The surface we are covering is a patch of beta strands, bordered by loops and a short stretch of helix, on a DUF3558 domain-containing protein from Lentzea aerocolonigenes.

Here is the target: MILSPAVRTLLVSATLATLVSGCSTAVAGHAKPLPDLDVSRFTDKPCSLITPSQLNQLGDFETPVPQQEPGKSMCKLNPRRVFKPGYSLSVRQDSLFESGRENTKGAPVYRETEVAGYPAFSYSGSDIGGVCSTVVRSSSRSSIQVTVVGEPEVSPELADACSATEKTAAVVVTNLK

And here is our starting minibinder, 63 residues with two helices: SKKLLFRAMADWAEYELDVYKQRESVENPDSLTPEEKKELKERIKRLRAQLKVYKKKLEEEEQ

Backbone model:
Amino acid sequence: MILSPAVRTLLVSATLATLVSGCSTAVAGHAKPLPDLDVSRFTDKPCSLITPSQLNQLGDFETPVPQQEPGKSMCKLNPRRVFKPGYSLSVRQDSLFESGRENTKGAPVYRETEVAGYPAFSYSGSDIGGVCSTVVRSSSRSSIQVTVVGEPEVSPELADACSATEKTAAVVVTNLK
Amino acid sequence: SKKLLFRAMADWAEYELDVYKQRESVENPDSLTPEEKKELKERIKRLRAQLKVYKKKLEEEEQ
């Protein structure tokens, strides 16, 4: 004879559960290796890791300051107000990501994550709070690092400083694709 | 290993310290209030103490 309301309800429930399970399981683990990110094109211009529009969305900064050292290029984003969040964006060409991760696993704040599909970890070695660093594997010998320094009582977005560095690292990684 | 961890933590503290020392060194009286200057100096003092702790721990692990 005929369809009951119970049959219709079961179909809706099954569809919703499938979408949630599919997102968490199938895509992140083993779908495809992502290509290496080439950091070498930013070593002479590390402040190009972020666009002016992205910089303005991140905060109110003084003119970005590039700083170069052997094997490491950095853009310092100094806040116009001294205790607002400051950021450092850097690329390293002499970095072994796996060794760096092993060296930091015992830090007071530590977590493994992914940034735009790339292996990453976030850590803080400081009791000061409002600070974190996120390191992203760009290749077997290179990495991207984003660091925030600030005060969570001044800047509530730093209640989870590692979330701030992970989000900013995702912007940087997207610019390198 | 504890040695590599303490090395990494010392390197982190040195980085943070450099950040705040650069802000202090380019300081302009019109750009920082007296309270901001005081807190900046206190933060530098805490980072120096933290760096000393990790360097001491690293020396102890090398014995």

Every structure I describe, and every gain, loss or tie, is computed rather than measured. Each round mutates the best design so far, the template. Of the residues I mention, those numbered above 60 are the target's and the rest are the binder's.

## Round 1

We model valine in place of Met9, alanine in place of Glu39 and asparagine in place of Leu40, and binding appears unaffected. The starting design cannot be placed reliably on the target. Here Val9 meets Gly125, Asn40 meets Phe83 and Ala39 has no lasting partner, but these contacts bring no clear advantage, so the template stays.

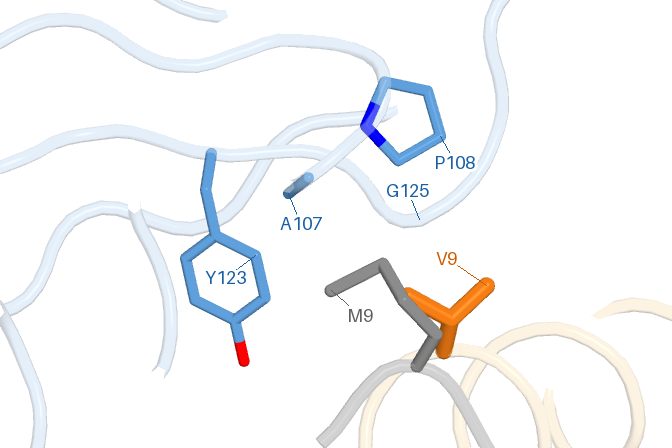
Valine in place of Met9 near the target's Tyr123 and Gly125, with the old side chain gray, the new one orange and target residues blue. Throughout, dashed lines are the polar contacts of just the one model drawn; the description keeps to bonds found in a majority of the models.

## Round 2

With leucine in place of Tyr15, threonine in place of Asp18 and aspartate in place of Arg43, estimated affinity is lower than the template's. Neither design settles on the target, so contacts cannot tell us why.

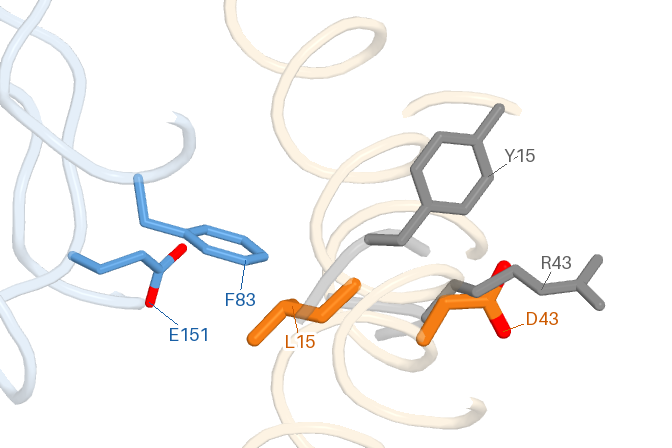
Leucine in place of Tyr15 and aspartate in place of Arg43, with the target's Phe83 and Glu151 and the old binder laid onto the new pose.

## Round 3

Once we put tryptophan in place of Tyr15 and phenylalanine in place of Arg23, the binder is predicted to bind far more tightly. Its first helix now has a definite seat. Trp15 lies across the target's strands, against Lys76, Gly86, Tyr87, Ser88 and Val149, and hydrogen bonds to Asn78. Phe23 rests on the loop at Arg80, Arg81 and Val82.

I infer that these broad rings anchor the helix by burying surface, though I cannot divide the credit between them. This becomes the template.

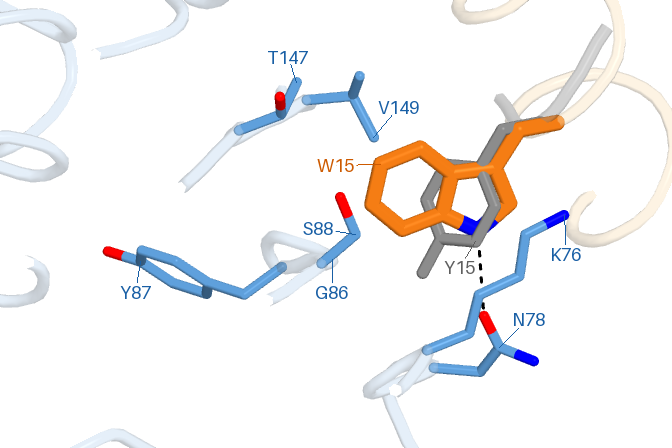
Tryptophan in place of Tyr15 among the target's Lys76, Asn78, Tyr87 and Val149, with the old binder laid onto the new pose.

## Round 4

As I read the prediction, glycine in place of Ala8 with tyrosine in place of Glu16 is a loss for binding. Tyr16 keeps Val149, removes a negative charge beside Glu151 and hydrogen bonds to Lys84's backbone. But position 8 loses Tyr123, and Trp12 loses Tyr123, Ser133 and Thr147. Glycine, a poor helix former, may loosen this stretch.

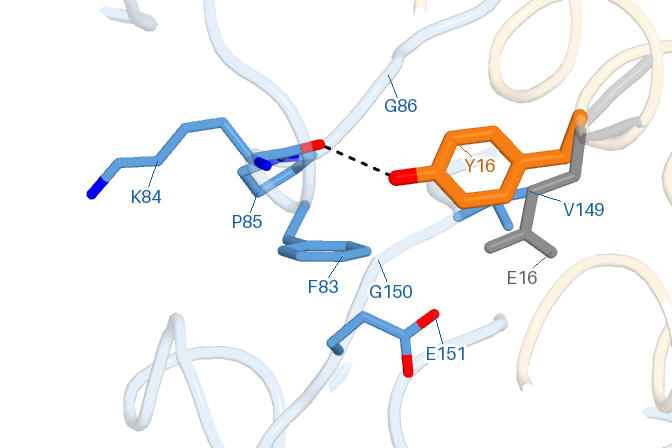
Tyrosine in place of Glu16, near the target's Lys84, Val149 and Glu151.

## Round 5

Predicted binding with arginine in place of Val19, phenylalanine in place of Tyr20 and tyrosine in place of Arg46 is severely impaired. Positions 19 and 20 keep their loop contacts and both add Val82, while position 46 grazes Ile128 instead of Glu151. Trp12 loses Ser133, but the contacts hardly explain so large a drop.

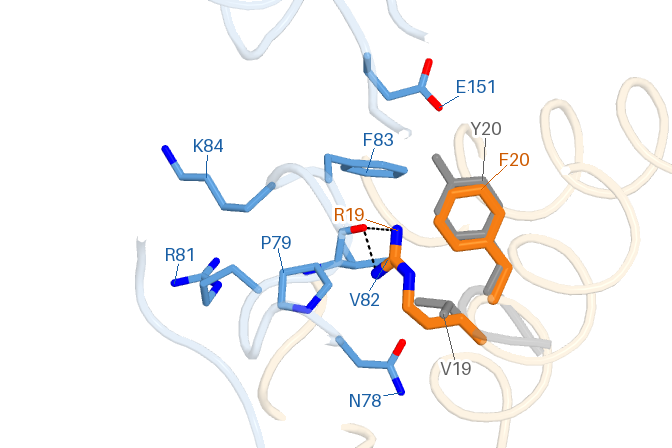
Arginine in place of Val19 and phenylalanine in place of Tyr20, beside the target's Asn78, Pro79, Val82 and Phe83.

## Round 6

What we model here is tyrosine in place of Phe23 with aspartate in place of Glu39, and it appears to impair binding greatly. Both retain their packing, and Tyr23 adds a hydrogen bond to Pro79's backbone. Burying a hydroxyl can be costly, but the contacts offer no clear cause.

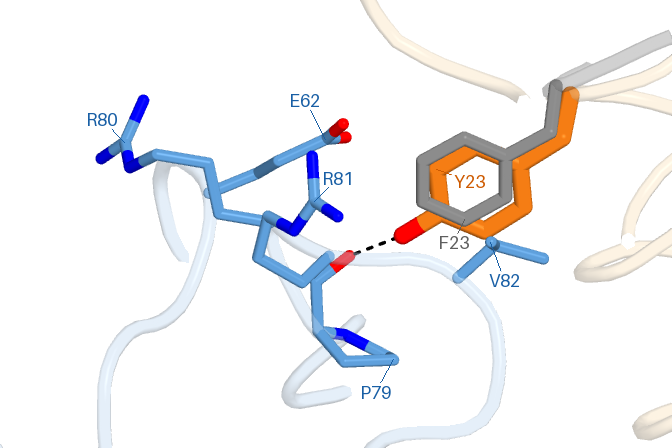
Tyrosine in place of Phe23, beside the target's loop from Pro79 to Val82.

## Round 7

With isoleucine in place of Leu5 and aspartate in place of Glu36, estimated affinity is close to the template's. Position 5 keeps Ala107 and trades Tyr123 for Thr104, while Leu4 picks up Tyr123. On the second helix, the shorter Asp36 keeps Phe83 but loses Val82. The template stays.

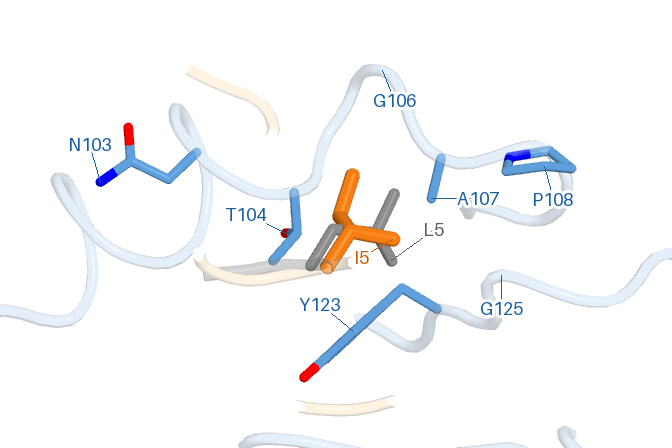
Isoleucine in place of Leu5, near the target's Thr104, Ala107 and Tyr123.

## Round 8

Once it has isoleucine in place of Leu5 and glutamine in place of Asp30, the binder is expected to bind more tightly. Ile5 and Leu4 rearrange as before, and Met9 gains Ser126 and Val131. In the binder's loop, Asp30 has no regular partner, whereas Gln30 hydrogen bonds to Arg81 and Arg80's backbone. Glutamine's longer reach may help, although it is not tested alone. Both mutations enter the template.

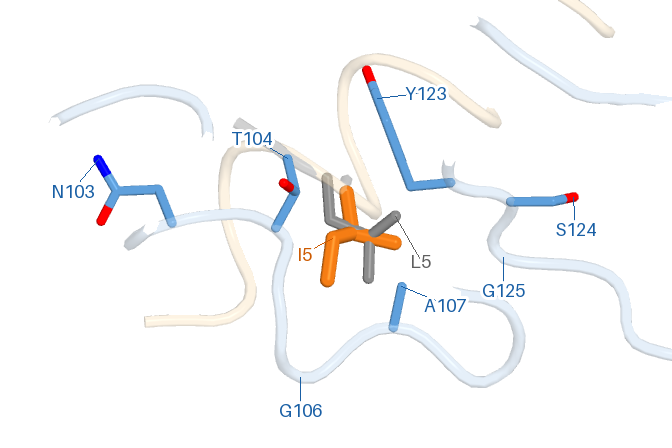
Isoleucine in place of Leu5, with the target's Asn103, Thor104, Ala107 and Tyr123.

## Round 9

To my eye, isoleucine in place of Val19 with methionine in place of Asn28 is a non-event for predicted binding. Ile19 covers Asn78 and Pro79 as valine does, and position 28, previously free, only brushes Glu62. Ser1 gains a backbone hydrogen bond with Asn103, but Leu4 loses Asn103 and Thr104, and Gln30 loses Arg80. We keep the template.

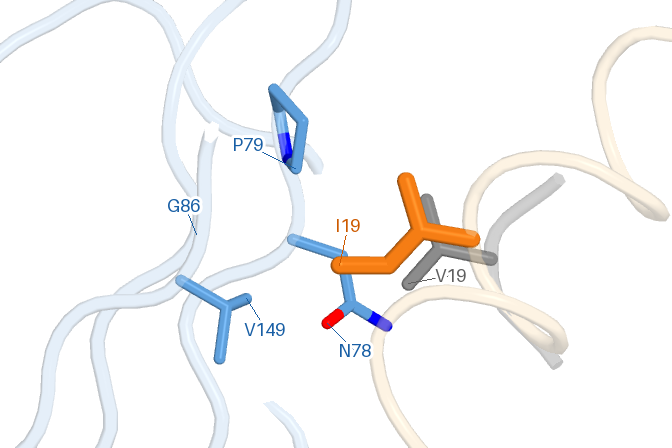
Isoleucine in place of Val19, beside the target's Asn78 and Pro79.

## Round 10

Computed binding with tyrosine in place of Trp12 and isoleucine in place of Val19 is preserved. The smaller ring gives up Tyr123 and Cys132, keeps Val131, Thr147 and Val149, and hydrogen bonds to Ser133, Gln145 and Thr147. Position 19 keeps its partners, and Tyr54 gains a bond to Gly125's backbone. Polar contacts perhaps repay the lost packing. Neither mutation goes forward.

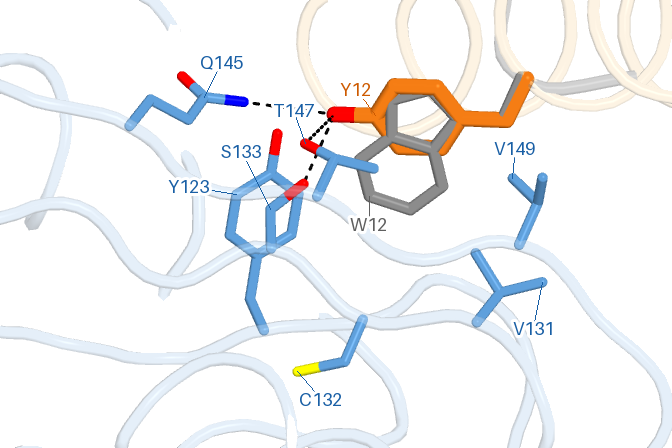
Tyrosine in place of Trp12, among the target's Val131, Ser133, Gln145 and Thr147.

## Round 11

We model histidine in place of Met9, methionine in place of Asn28 and lysine in place of Arg46, and binding appears to suffer. Met9 spans Gly125, Ser126 and Val131; His9 holds only Gly125, albeit with a hydrogen bond to its backbone. Met28 skims Glu62, position 46 loses its faint touch on Glu151, and Gln30 loses Arg80, so the blame may be shared.

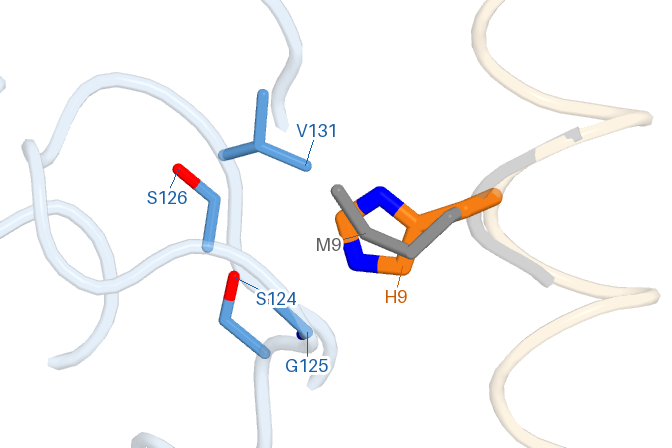
Histidine in place of Met9, near the target's Gly125, Ser126 and Val131.

## Round 12

With glycine in place of Met9 and glutamate in place of Tyr20, estimated affinity is far below the template's. The binder can no longer be placed with confidence. Removing both the methionine that reaches Val131 and the ring that meets Phe83 plausibly costs the first helix too much support.

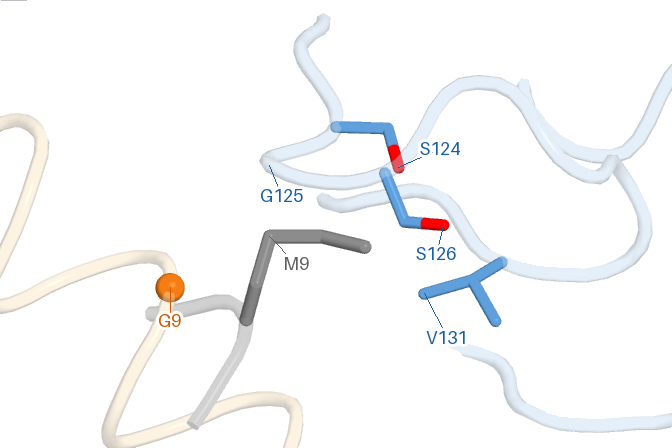
Glycine in place of Met9, with the target's Gly125, Ser126 and Val131.

## Round 13

Once we put leucine in place of Ala8 and aspartate in place of Phe23, the binder is predicted to bind far more loosely. Its position becomes uncertain. Leucine may crowd Tyr123, where alanine fits, and aspartate is unlikely to replace a ring spread from Pro79 to Val82, even with arginines nearby.

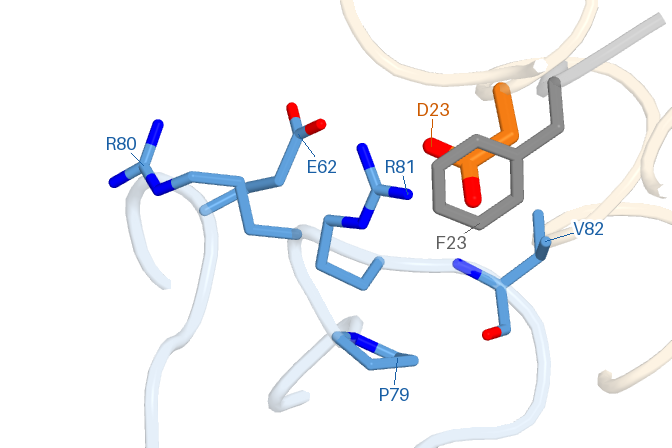
Aspartate in place of Phe23, with the target's Pro79, Arg80, Arg81 and Val82.

## Round 14

The way I see it, arginine in place of Tyr20 with glycine in place of Glu39 is a large predicted loss. Again no dependable arrangement emerges. The original residues press on Phe83 from different helices, so I suspect the pair of mutations dismantles a shared grip on that ring.

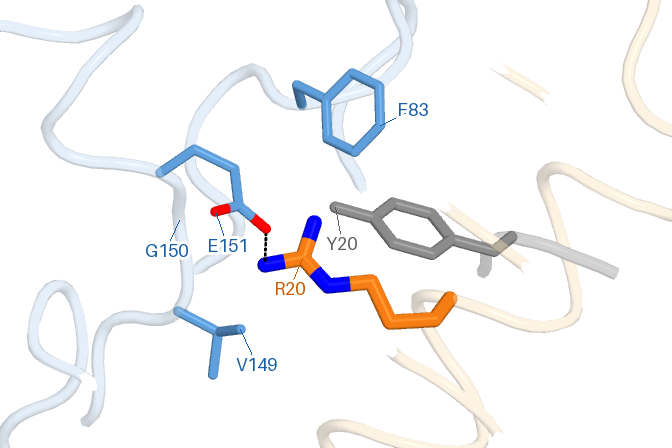
Arginine in place of Tyr20, with the target's Phe83 and Glu151.

## Round 15

Predicted binding with phenylalanine in place of Leu4, leucine in place of Glu16 and asparagine in place of Gln30 is improved. Phe4 retains Asn103, Thr104 and Tyr123. Leu16 keeps Val149, adds Gly150 and Glu151, and removes a likely repulsion with that glutamate. Asn30 forfeits glutamine's hydrogen bonds, which suggests they are dispensable.

Elsewhere, Ser1 bonds to Asn103's backbone, Ile5 takes over from Ala8 on Tyr123, and Tyr20 replaces Arg43 in packing against Glu151. Charge relief is an attractive explanation, but no mutation is isolated. All three enter the template.

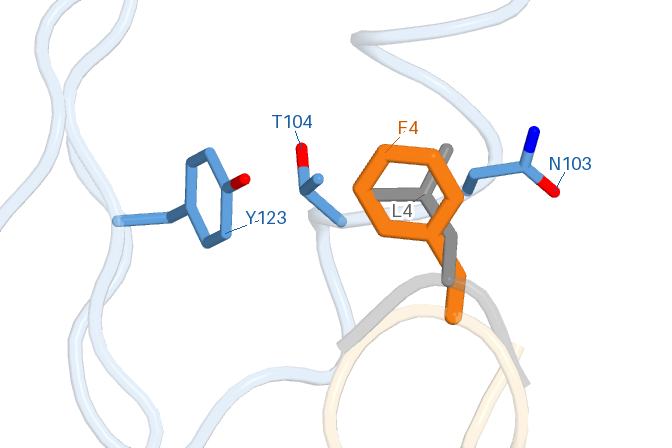
Phenylalanine in place of Leu4, beside the target's Asn103, Thr104 and Tyr123.

## Round 16

Here we model histidine in place of Met9 with lysine in place of Arg46, and it appears to impair binding. Lysine preserves arginine's salt bridge to Glu153. Position 9 keeps Gly125 and Ser126 but loses Val131, while Ile5 loses Tyr123, Trp12 loses Cys132 and Tyr20 stops packing against Glu151. The helix seems less snugly seated.

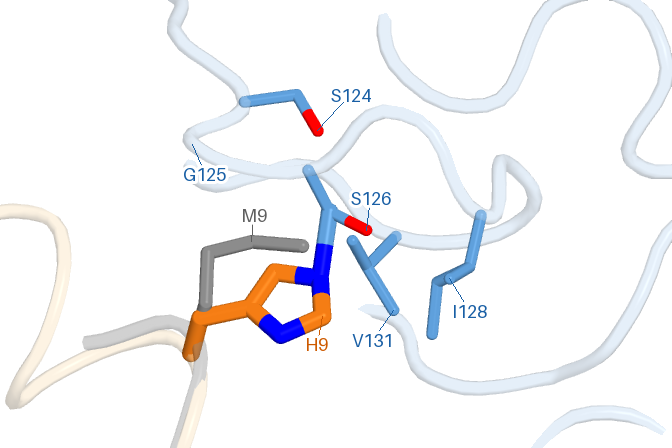
Histidine in place of Met9, with the target's Gly125, Ser126, Ile128 and Val131.

## Round 17

With histidine in place of Met9, methionine in place of Asn28 and glutamine in place of Asn30, estimated affinity is far lower than the template's. His9 bonds to Gly125 but loses Ser126 and Val131. Of the previously free loop positions, Met28 grazes Glu62 and Gln30 fails to regain its bonds. Arg43 adds packing on Glu151, but Ile5, Glu39 and Leu40 lose Tyr123, Val154 and Val82, respectively.

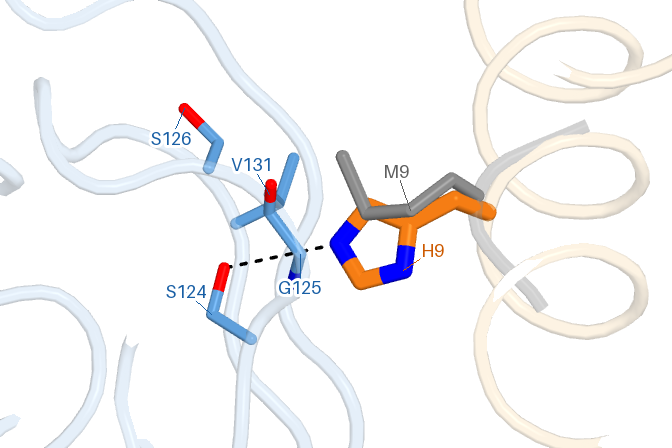
Histidine in place of Met9, beside the target's Ser124, Gly125, Ser126 and Val131.

## Round 18

Once it has histidine in place of Met9 and methionine in place of Asn28, the binder is expected to bind much more loosely. Position 9 retains only Ser126, and position 28 remains free. Phe4 loses Asn103, and Ile5 shifts from Thor104 and Tyr123 to Pro108. Histidine is never tested alone, but it always misses Val131, so I infer that methionine's flexible reach matters.

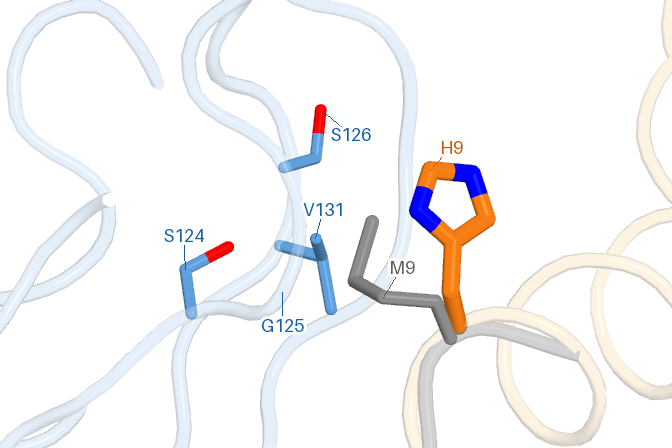
Histidine in place of Met9, shown with the target's Gly125, Ser126 and Val131.

## What this target wants

Our best design comes from round 15 and is predicted to bind far better than the start, with a confidently modeled interface. It carries forward Phe4, Ile5, Trp15, Leu16, Phe23 and Asn30.

Here is its sequence: SKKFIFRAMADWAEWLLDVYKQFESVENPNSLTPEEKKELKERIKRLRAQLKVYKKKLEEEEQ

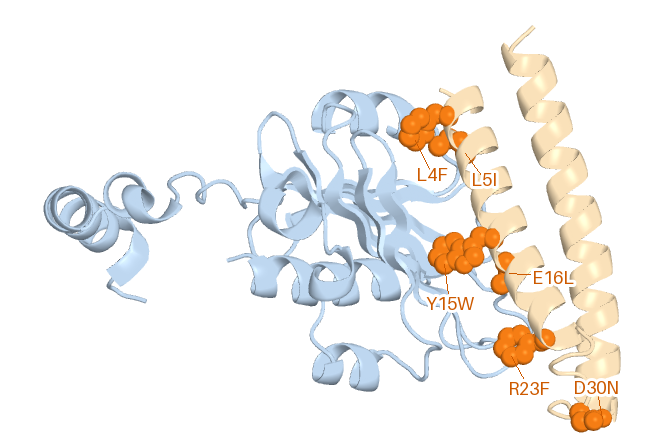
The whole final complex, with the target pale blue, the binder pale orange and side chains that differ from the start as orange spheres.

The predictions favor a first helix with a long hydrophobic face. Phe4 and Ile5 cover the target's Thor104 and Tyr123, Met9 reaches Val131, and Trp12 and Trp15 lie across the strands, with tyrosine tolerated at 12. Uncharged Leu16 sits beside Glu151, and valine or isoleucine suits 19. The rings of Tyr20 and Phe23 hold the loop from Pro79 to Phe83, helped by Glu36, Glu39 and Leu40 on the second helix, where positively charged Arg43 and Arg46 meet the acidic patch at Glu151 and Glu153.

With the caution that mutations come in groups, the predictions argue against glycine or a bulky residue at 8, histidine or glycine at 9, charges at 19, 20 or 23, and tyrosine at 23. They generally favor keeping broad packing over trading it for a new hydrogen bond.